The target is a transglutaminase-like enzyme from Methanobacteriaceae, predicted to be a cysteine protease; the sequence here may be just one domain of it.

Target sequence: MLSLIQKDDLNVYLEHSEVVDYNNPEIQLKARELAQGLEQIEMAKAIYHFVRDEIHHSLDIGSDMVTCRASEVLKEGHGLCFAKSNLLASLLRFMDIPTGFCYQSLIHEDGFVLHGLNAVYLDGGWFRLDARGNRADVDAQFSMDNESLAFYPLEEGEKDYPYIFSQPDKEVLKILIASKSPEEVMTNLPQILNE

The starting design, a 92-residue minibinder: MMTEEEAREKLEEIFDKYGISEDERELIREAFFSAWKYGERADENENILRRFIKGFRDLLILMENLGLDDEAQREILRLLRRAPGIDDKRVI

The predicted pose of the binder on its target:
């Protein structure tokens, strides 16, 4: 079991930002709708399922648009894993659930690419959540007992980073903003985290 | 492509390397080859692939609950992914 490393004080994982833009009314409205009448764990689960299942992965649907900020992802209804992780963090943080950003480095074509996911603070502990979107070969689940992610970095050179960051990786954000298509993002992503 | 017999030999090598107990080996063998049989045919249709993915996750959970060394778990899961019907390429 990977021991996760909290990088910042817990309250920092509740902050909004330009891309984790939960000061946006549409984000707030959606979060309240999903959380209606639920306690904290069940609202986290409902919000996770919304992002996993109802926000499409851009490559799965063949979109030629790159989304980045959480409000944009919600409006457009799709994003790459990093963009979806921005939306998940925004919805959860608005509901006072500390949420961070996690990464893996995975084999892709001739090299490695980063994959982005989240961690949430529930019942005094951190749990990773991967809202990439399910397929026949991807079965990510909400679990506080047995982690169930979209991918497992098992191959030589792959990395499962233990850090829970309070902000999305800056180099990943630059690439999302600069790229003209989801395919261009995947081509230009860093192969590993810069530490 | 790796045969079931080759996978069994490699699995026993991993057990030896990490000193896994015979009681644990029996549990892991059962879970491993249950999933492996789906993996052999996973390229035939999505339902078989889904059963393989479930078997993969069930093996992972079993090994975590047994308290196996993290690297042992990684080696065993890496071996399971070598089943003939499993494509090495990953859609991210």
């Amino acid at each position: 079991m990977l021991s996760l490393i909290q990088k910042d004080d817990l309250n920092v994982y509740l902050e909004h930002s330009e891309v984790v833009d939960y000061n946006n009314p549409e984000i707030q409205l959606k979060a309240r709708e999903l959380a209606q009448g639920l306690e904290q764990i069940e609202m986290a689960k409902a919000i996770y399922h919304f992002v996993r299942d109802e926000i499409h992965h851009s490559l799965d649907i063949g979109s030629d648009m790159v989304t980045c900020r959480a409000s944009e992802v919600l409006k457009e209804g799709h994003g790459l894993c990093f963009a979806k992780s921005n939306l998940l963090a925004s919805l959860l943080r608005f509901m006072d659930i500390p949420t961070g950003f996690c990464y893996q480095s995975l084999i892709h074509e001739d090299g490695f690419v980063l994959h982005g996911l989240n961690a949430v603070y529930l019942d005094g502990g951190w749990f990773r959540l991967d809202a990439r979107g399910n397929r026949a070969d991807v079965d990510a689940q909400f679990s506080m007992d047995n982690e169930s992610l979209a991918f497992y970095p098992l191959e030589e050179g792959e990395k499962d980073y233990p850090y829970i960051f309070s902000q999305p990786d800056k180099e990943v954000l630059k690439i999302l903003i600069a790229s003209k298509s989801p395919e261009e993002v995947m081509t230009n992503l860093p192969q590993i985290l810069n530490e | 492509m790796m045969t079931e017999e080759e996978a069994r030999e490699k699995l026993e090598e991993i057990f030896d390397k990490y000193g896994i107990s015979e009681d644990e080996r029996e549990l892991i063998r059962e879970a491993f080859f249950s999933a492996w049989k789906y993996g052999e045919r996973a390229d035939e249709n999505e339902n078989i692939l889904r059963r393989f993915i479930k078997g993969f996750r069930d093996l992972l959970i079993l090994m975590e609950n047994l308290g196996l060394d993290d690297e042992a778990q990684r080696e065993i899961l890496r071996l399971l992914r070598r089943a003939p019907g499993i494509d090495d390429k990953r859609v991210i």

The site is mostly loops, including target residues R132 to Q141 and N146 to E158, along with strand residues such as L106 and H115. The binder meets it with helix 3, helix 4 and its C-terminal tail. Every structure and every effect on binding described here is calculated, with nothing measured in a lab. Each round changes the binder, starting from the best design so far, and is judged against that design.

Q: What do L49W, R57Q and I61L do to helix 3?

A: They make a much poorer predicted binder. L49 had rested on target A136 and D137, R57 had grazed target D139, and I61 had touched target N146. The variant has no reliable pose. Tryptophan may be too bulky, but the three changes can't be separated.

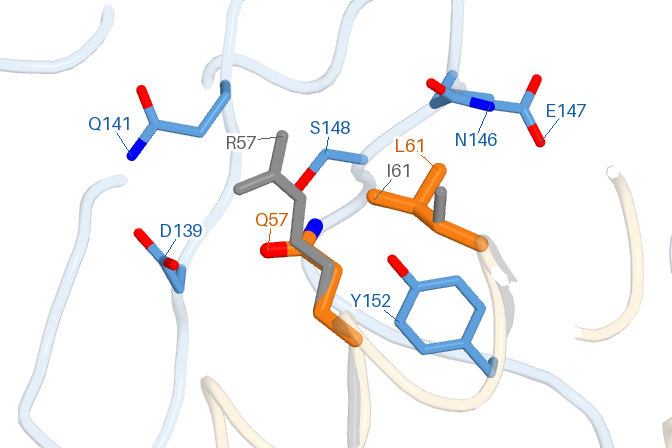
R57Q and I61L laid onto the earlier pose near target D139, Q141 and N146, with old side chains gray, new ones orange and target residues blue. These views use one predicted model apiece and draw its polar contacts as dashes; some don't hold up in repeat predictions, and the text doesn't count them.

Q: How about L49P in helix 3 with R81F in helix 4?

A: This is a far poorer predicted binder, with no dependable placement. Proline may distort the helix beside target A136, while phenylalanine cannot keep R81's salt bridge to target E155.

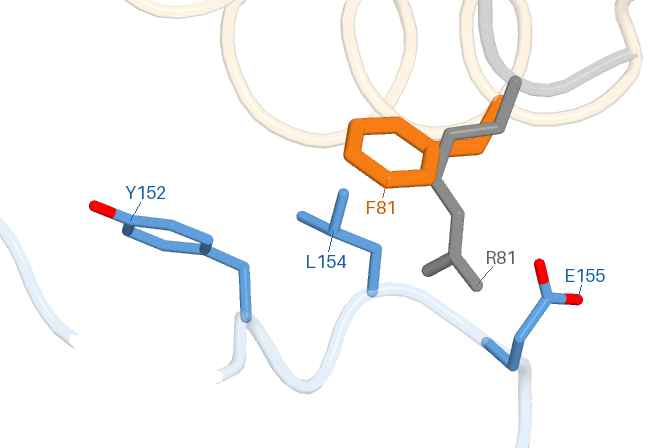
R81F with target Y152, L154 and E155.

Q: What happens with I61N and E64M in helix 3, plus V91N in the tail?

A: The result is a better predicted binder, and all three are kept. V91 simply lay against target R135; asparagine does that too, adding a side-chain hydrogen bond to target D137 and a backbone one to target R132. N61 still touches target N146, while M64 gives up a hydrogen bond to target M1. The tail's new bonds plausibly help, though no change is tested alone.

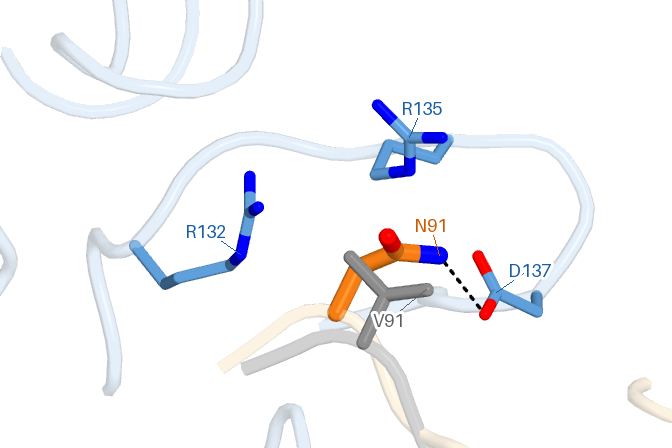
V91N with target R132, R135 and D137.

Q: And E46P, F56M and L60D, all in helix 3?

A: Together they give a much poorer predicted binder. E46 had touched target A136, F56 and L60 had covered target Y152, and F56 also met target L154. No convincing pose remains, perhaps because a proline enters the helix and a charge faces that greasy patch.

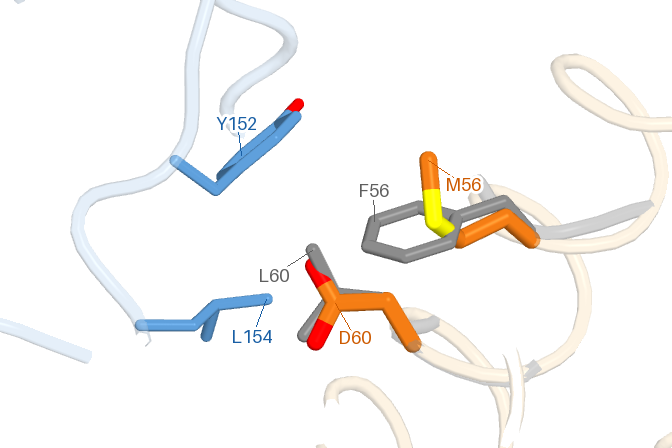
F56M and L60D laid onto the earlier pose, with target Y152 and L154.

Q: What comes of N61L, R78K and R90Y?

A: A far poorer predicted binder, whose position is uncertain. In the tail, R90 had lain on target L106 and F151 and paired with target E158, a salt bridge tyrosine cannot make. R78's hydrogen bond to the target L154 backbone and N61's contact with target N146 are also at stake.

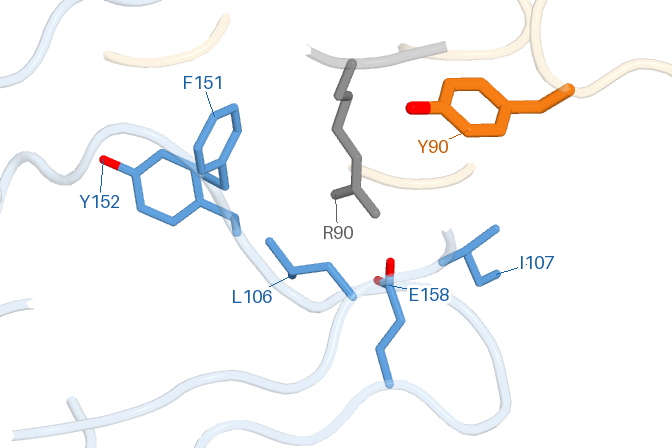
R90Y laid onto the earlier pose, with target L106, F151 and E158.

Q: How does the design take R50F, D70L and I92L?

A: It becomes a much poorer predicted binder. F50 only skims target A136, and L70 loses a faint contact with target M1. At the tail's tip, leucine leaves target L106 and H115 and picks up H108, while binder N91 loses its bond to target D137. The tail's fit may depend on isoleucine's shape.

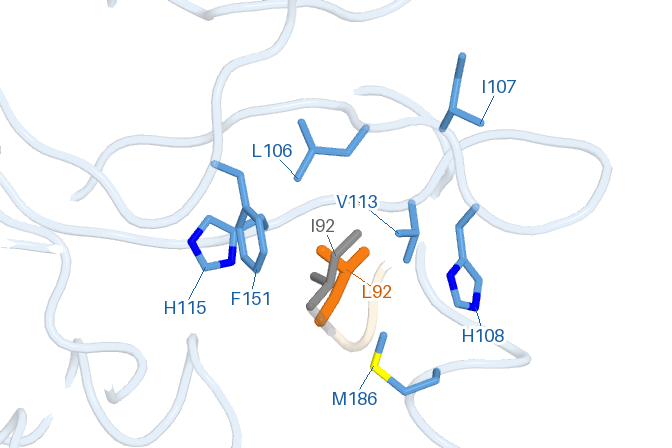
I92L with target L106, H108, H115 and F151.

Q: What about R50E, D70K and R78M?

A: Again the variant is a far poorer predicted binder, and it can't be placed reliably. R50E puts a negative charge beside target A136, next to acidic D137, and D70K flips a charge near target M1. Methionine cannot make arginine's hydrogen bond to the target L154 backbone. Any could contribute.

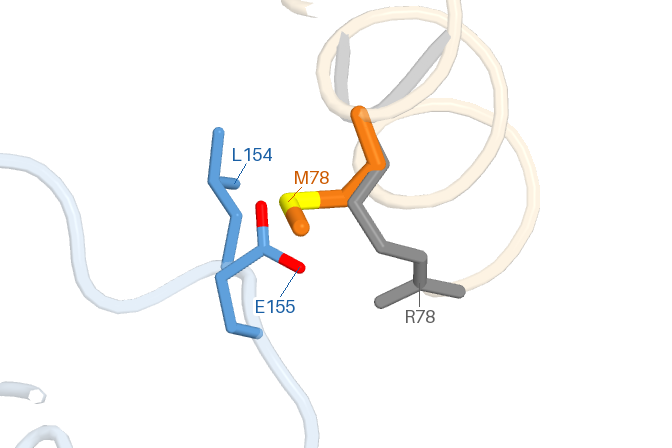
R78M laid onto the earlier pose, with target L154 and E155.

Q: What follows from N61Q and R90K?

A: The pair yields a poorer predicted binder. Q61 gains a hydrogen bond to target N146, but K90 has no lasting contact where arginine held target L106, F151 and E158. Binder N91 also lets go of target D137, so a loosened tail may outweigh the gain.

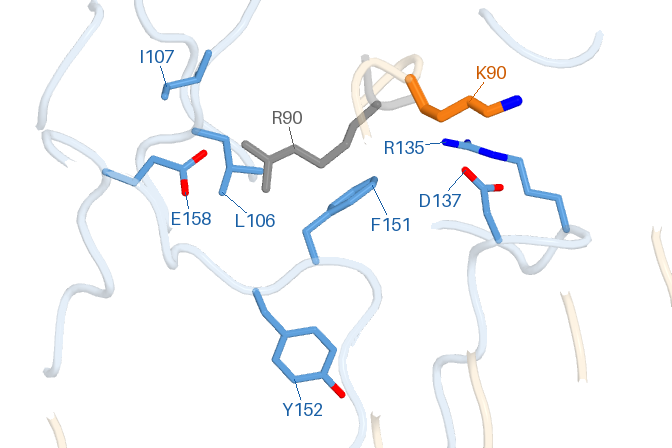
R90K with target L106, F151 and E158.

Q: What does D70G do on its own in helix 4?

A: It leaves an about equally good predicted binder and isn't kept. Aspartate only brushed target M1 and glycine makes no steady contact, so this side chain seems to add little.

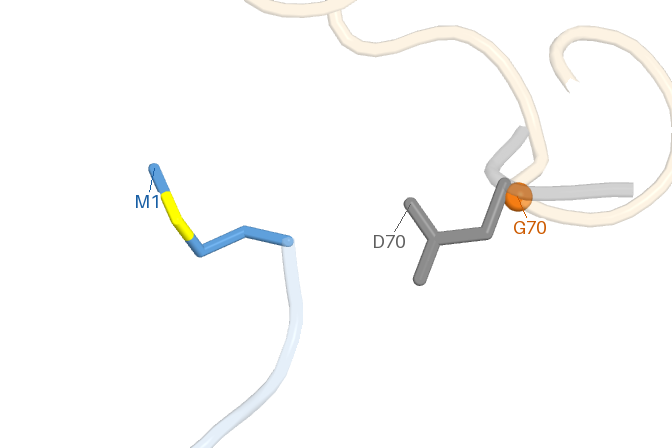
D70G with target M1.

Q: And L77V, further along that helix?

A: This one change makes a much poorer predicted binder. Both residues sit against target L154, so the contacts don't explain it. Valine is shorter and less suited to helices, and may fit less snugly.

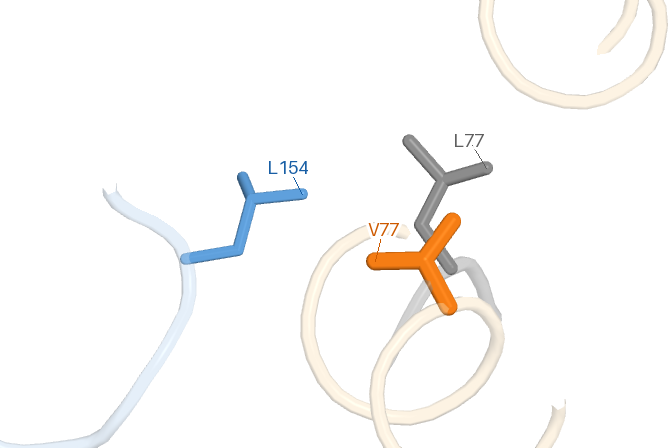
L77V with target L154.

Q: What is the effect of I53T in helix 3?

A: The design is a better predicted binder, and T53 stays. Isoleucine leaned only on target D137. Threonine keeps that contact, adds target V138 and D139, and hydrogen-bonds to the target A136 backbone. A small, branched side chain with a hydroxyl apparently suits this polar loop.

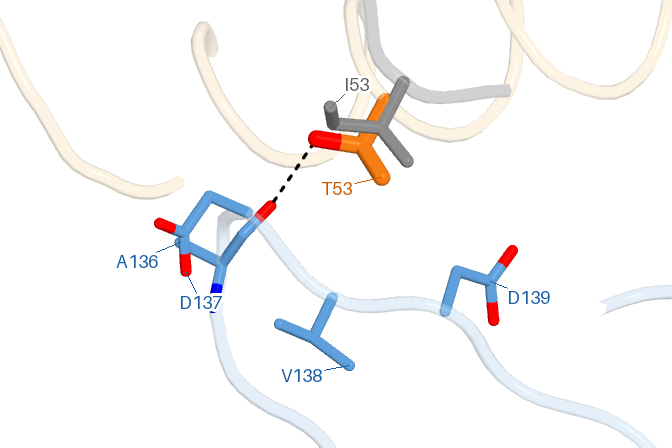
I53T with target A136, D137, V138 and D139.

Q: How do N61L, R81I and R90K fare?

A: They produce a poorer predicted binder. L61 still meets target N146, and I81 keeps target L154 but loses the salt bridge to E155. This time K90 holds target L106, F151 and E158, so lysine can make those contacts and the cost may lie elsewhere.

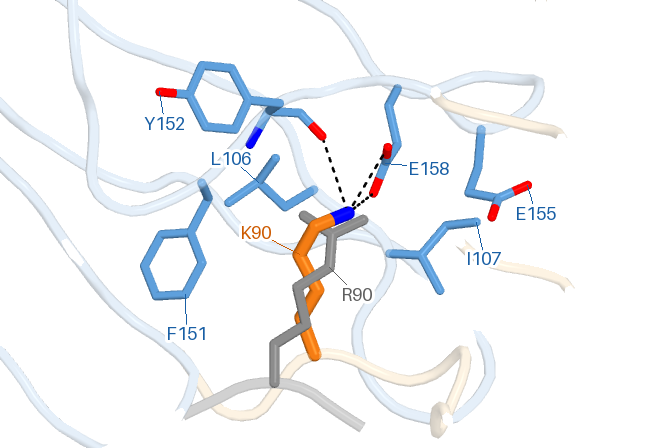
R90K with target L106, F151, Y152 and E158.

Q: What about E4R, M64Q and N91K?

A: The variant is neither a better nor a poorer predicted binder, and is set aside. Position 4, in helix 1, makes no steady contact either way, and Q64 just grazes target N146 and its neighbours. K91 trades bonds with target R132 and D137 for a backbone bond to R135, suggesting that asparagine isn't essential.

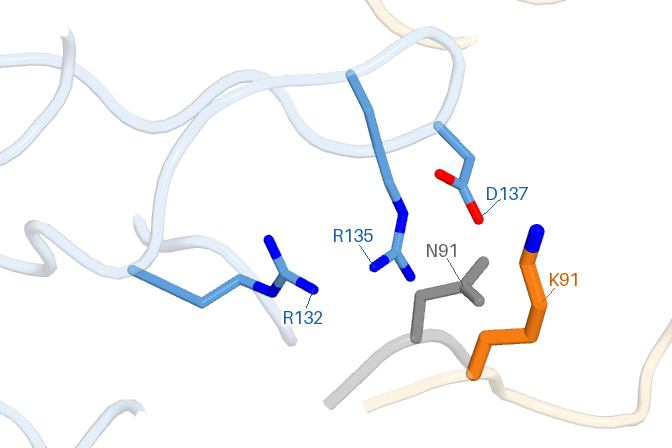
N91K with target R132, R135 and D137.

Q: What happens with L60H and N61D in helix 3?

A: A better predicted binder emerges, and both changes carry forward. Histidine lies against target Y152 as leucine did, while D61 touches target N146 more lightly than asparagine. A polar ring may suit the tyrosine, but the contacts give no clear reason for the gain.

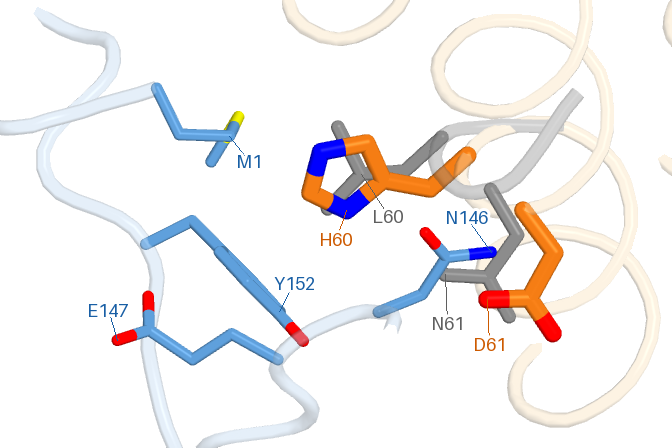
L60H and N61D with target N146, E147 and Y152.

Q: And F56K, N65S and D70V?

A: These make a far poorer predicted binder. K56 abandons target Y152 and L154, S65 loses asparagine's hydrogen bond to target N146, and V70 rests on target M1 without aspartate's hydrogen bond. Since position 70 tolerated glycine, losing the phenylalanine is a likelier cause, though unproven.

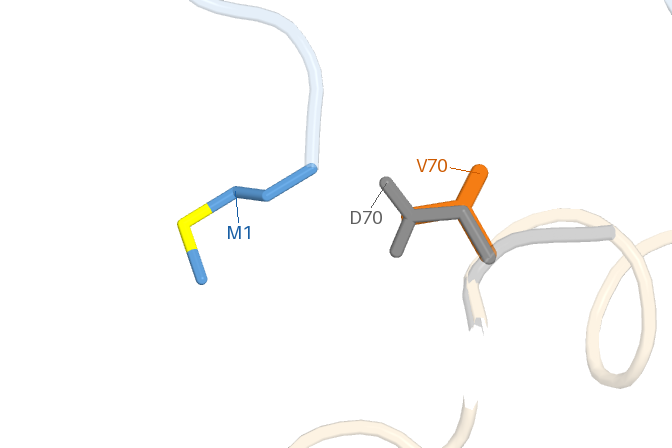
D70V with target M1.

Q: What do R50L and F56Y do?

A: They leave a much poorer predicted binder with no trustworthy pose. Tyrosine's hydroxyl may fit badly where F56 met target Y152 and L154, or the arginine over target A136 may be missed.

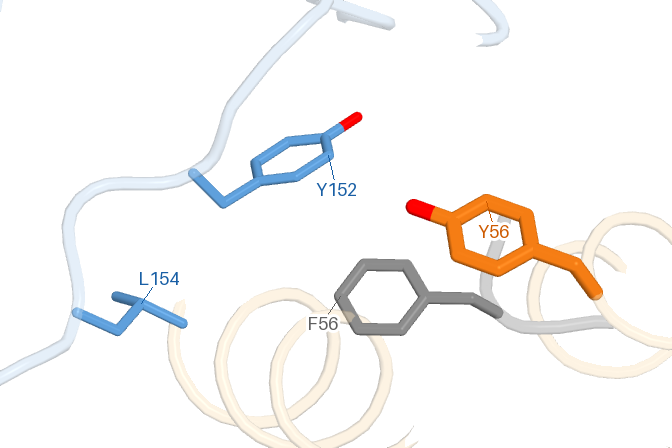
F56Y with target Y152 and L154.

Q: How does L77Y fare in helix 4?

A: It is a far poorer predicted binder. Tyrosine still touches target L154, but binder R82 loses its salt bridge to target E155. With valine also costly, this spot seems to need leucine's size and shape.

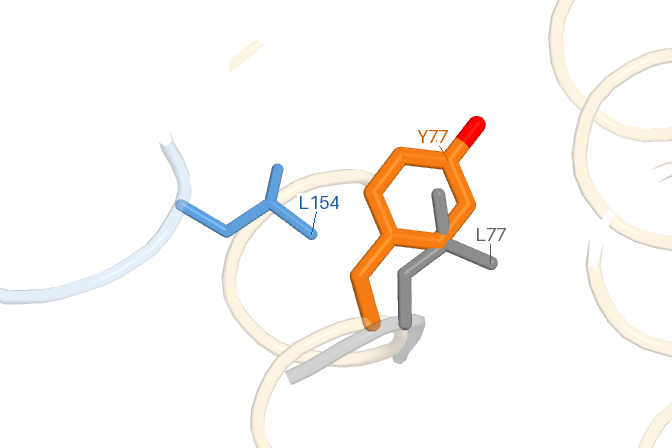
L77Y with target L154.

Q: What does T53Q do in helix 3?

A: The change gives a much poorer predicted binder that lacks a settled pose. Glutamine is polar too, but probably too long to nestle against target D137 to D139 and bond to the A136 backbone as threonine does.

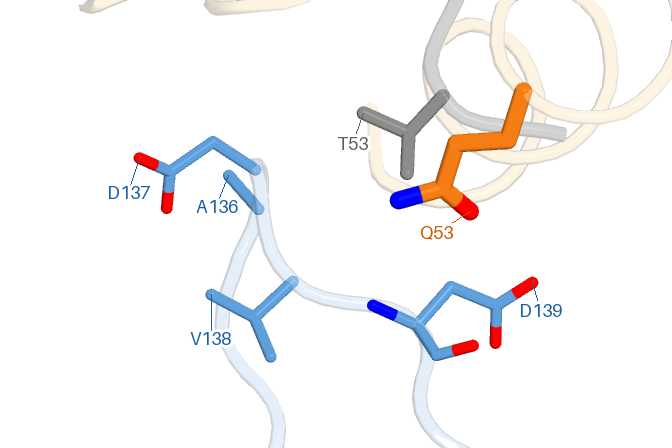
T53Q with target A136, D137, V138 and D139.

The best design overall carries I53T, L60H, I61D, E64M and V91N. It is a far better predicted binder than the start, with a confidently modelled interface.

Final sequence: MMTEEEAREKLEEIFDKYGISEDERELIREAFFSAWKYGERADENENILRRFTKGFRDLHDLMMNLGLDDEAQREILRLLRRAPGIDDKRNI

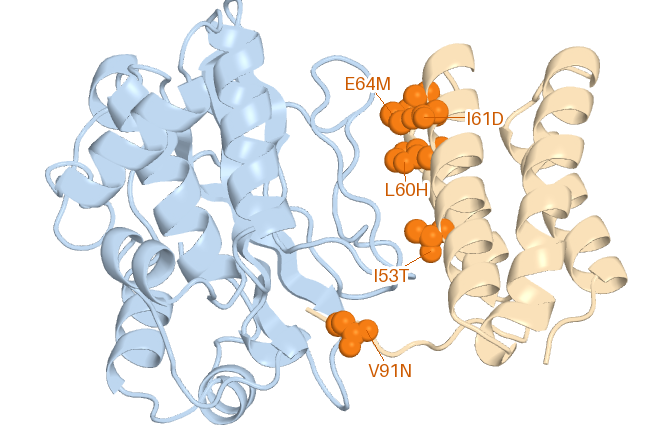
The whole final complex, with the target pale blue, the binder pale orange and side chains that differ from the start as orange spheres.

The predictions favor a close fit on both target loops. The clearest lessons come from single changes: a small hydrogen-bonding threonine at binder position 53 against target A136 to D139, and leucine at 77 against target L154.

Combined changes suggest keeping binder F56 and H60 on target Y152, L49 and R50 on target A136, and arginines at 78 and 82 near target E155. In the tail, the favored arrangement has R90 paired with target E158, a polar residue at 91 by target R135, and I92 among target L106, V113, H115, F151 and M186. Binder position 70 can do without its side chain.

The predictions disfavor a long side chain at 53 and a smaller or bulkier one at 77. Less certainly, they argue against prolines in helix 3, charged residues facing target Y152, and giving up salt bridges to target E155 and E158.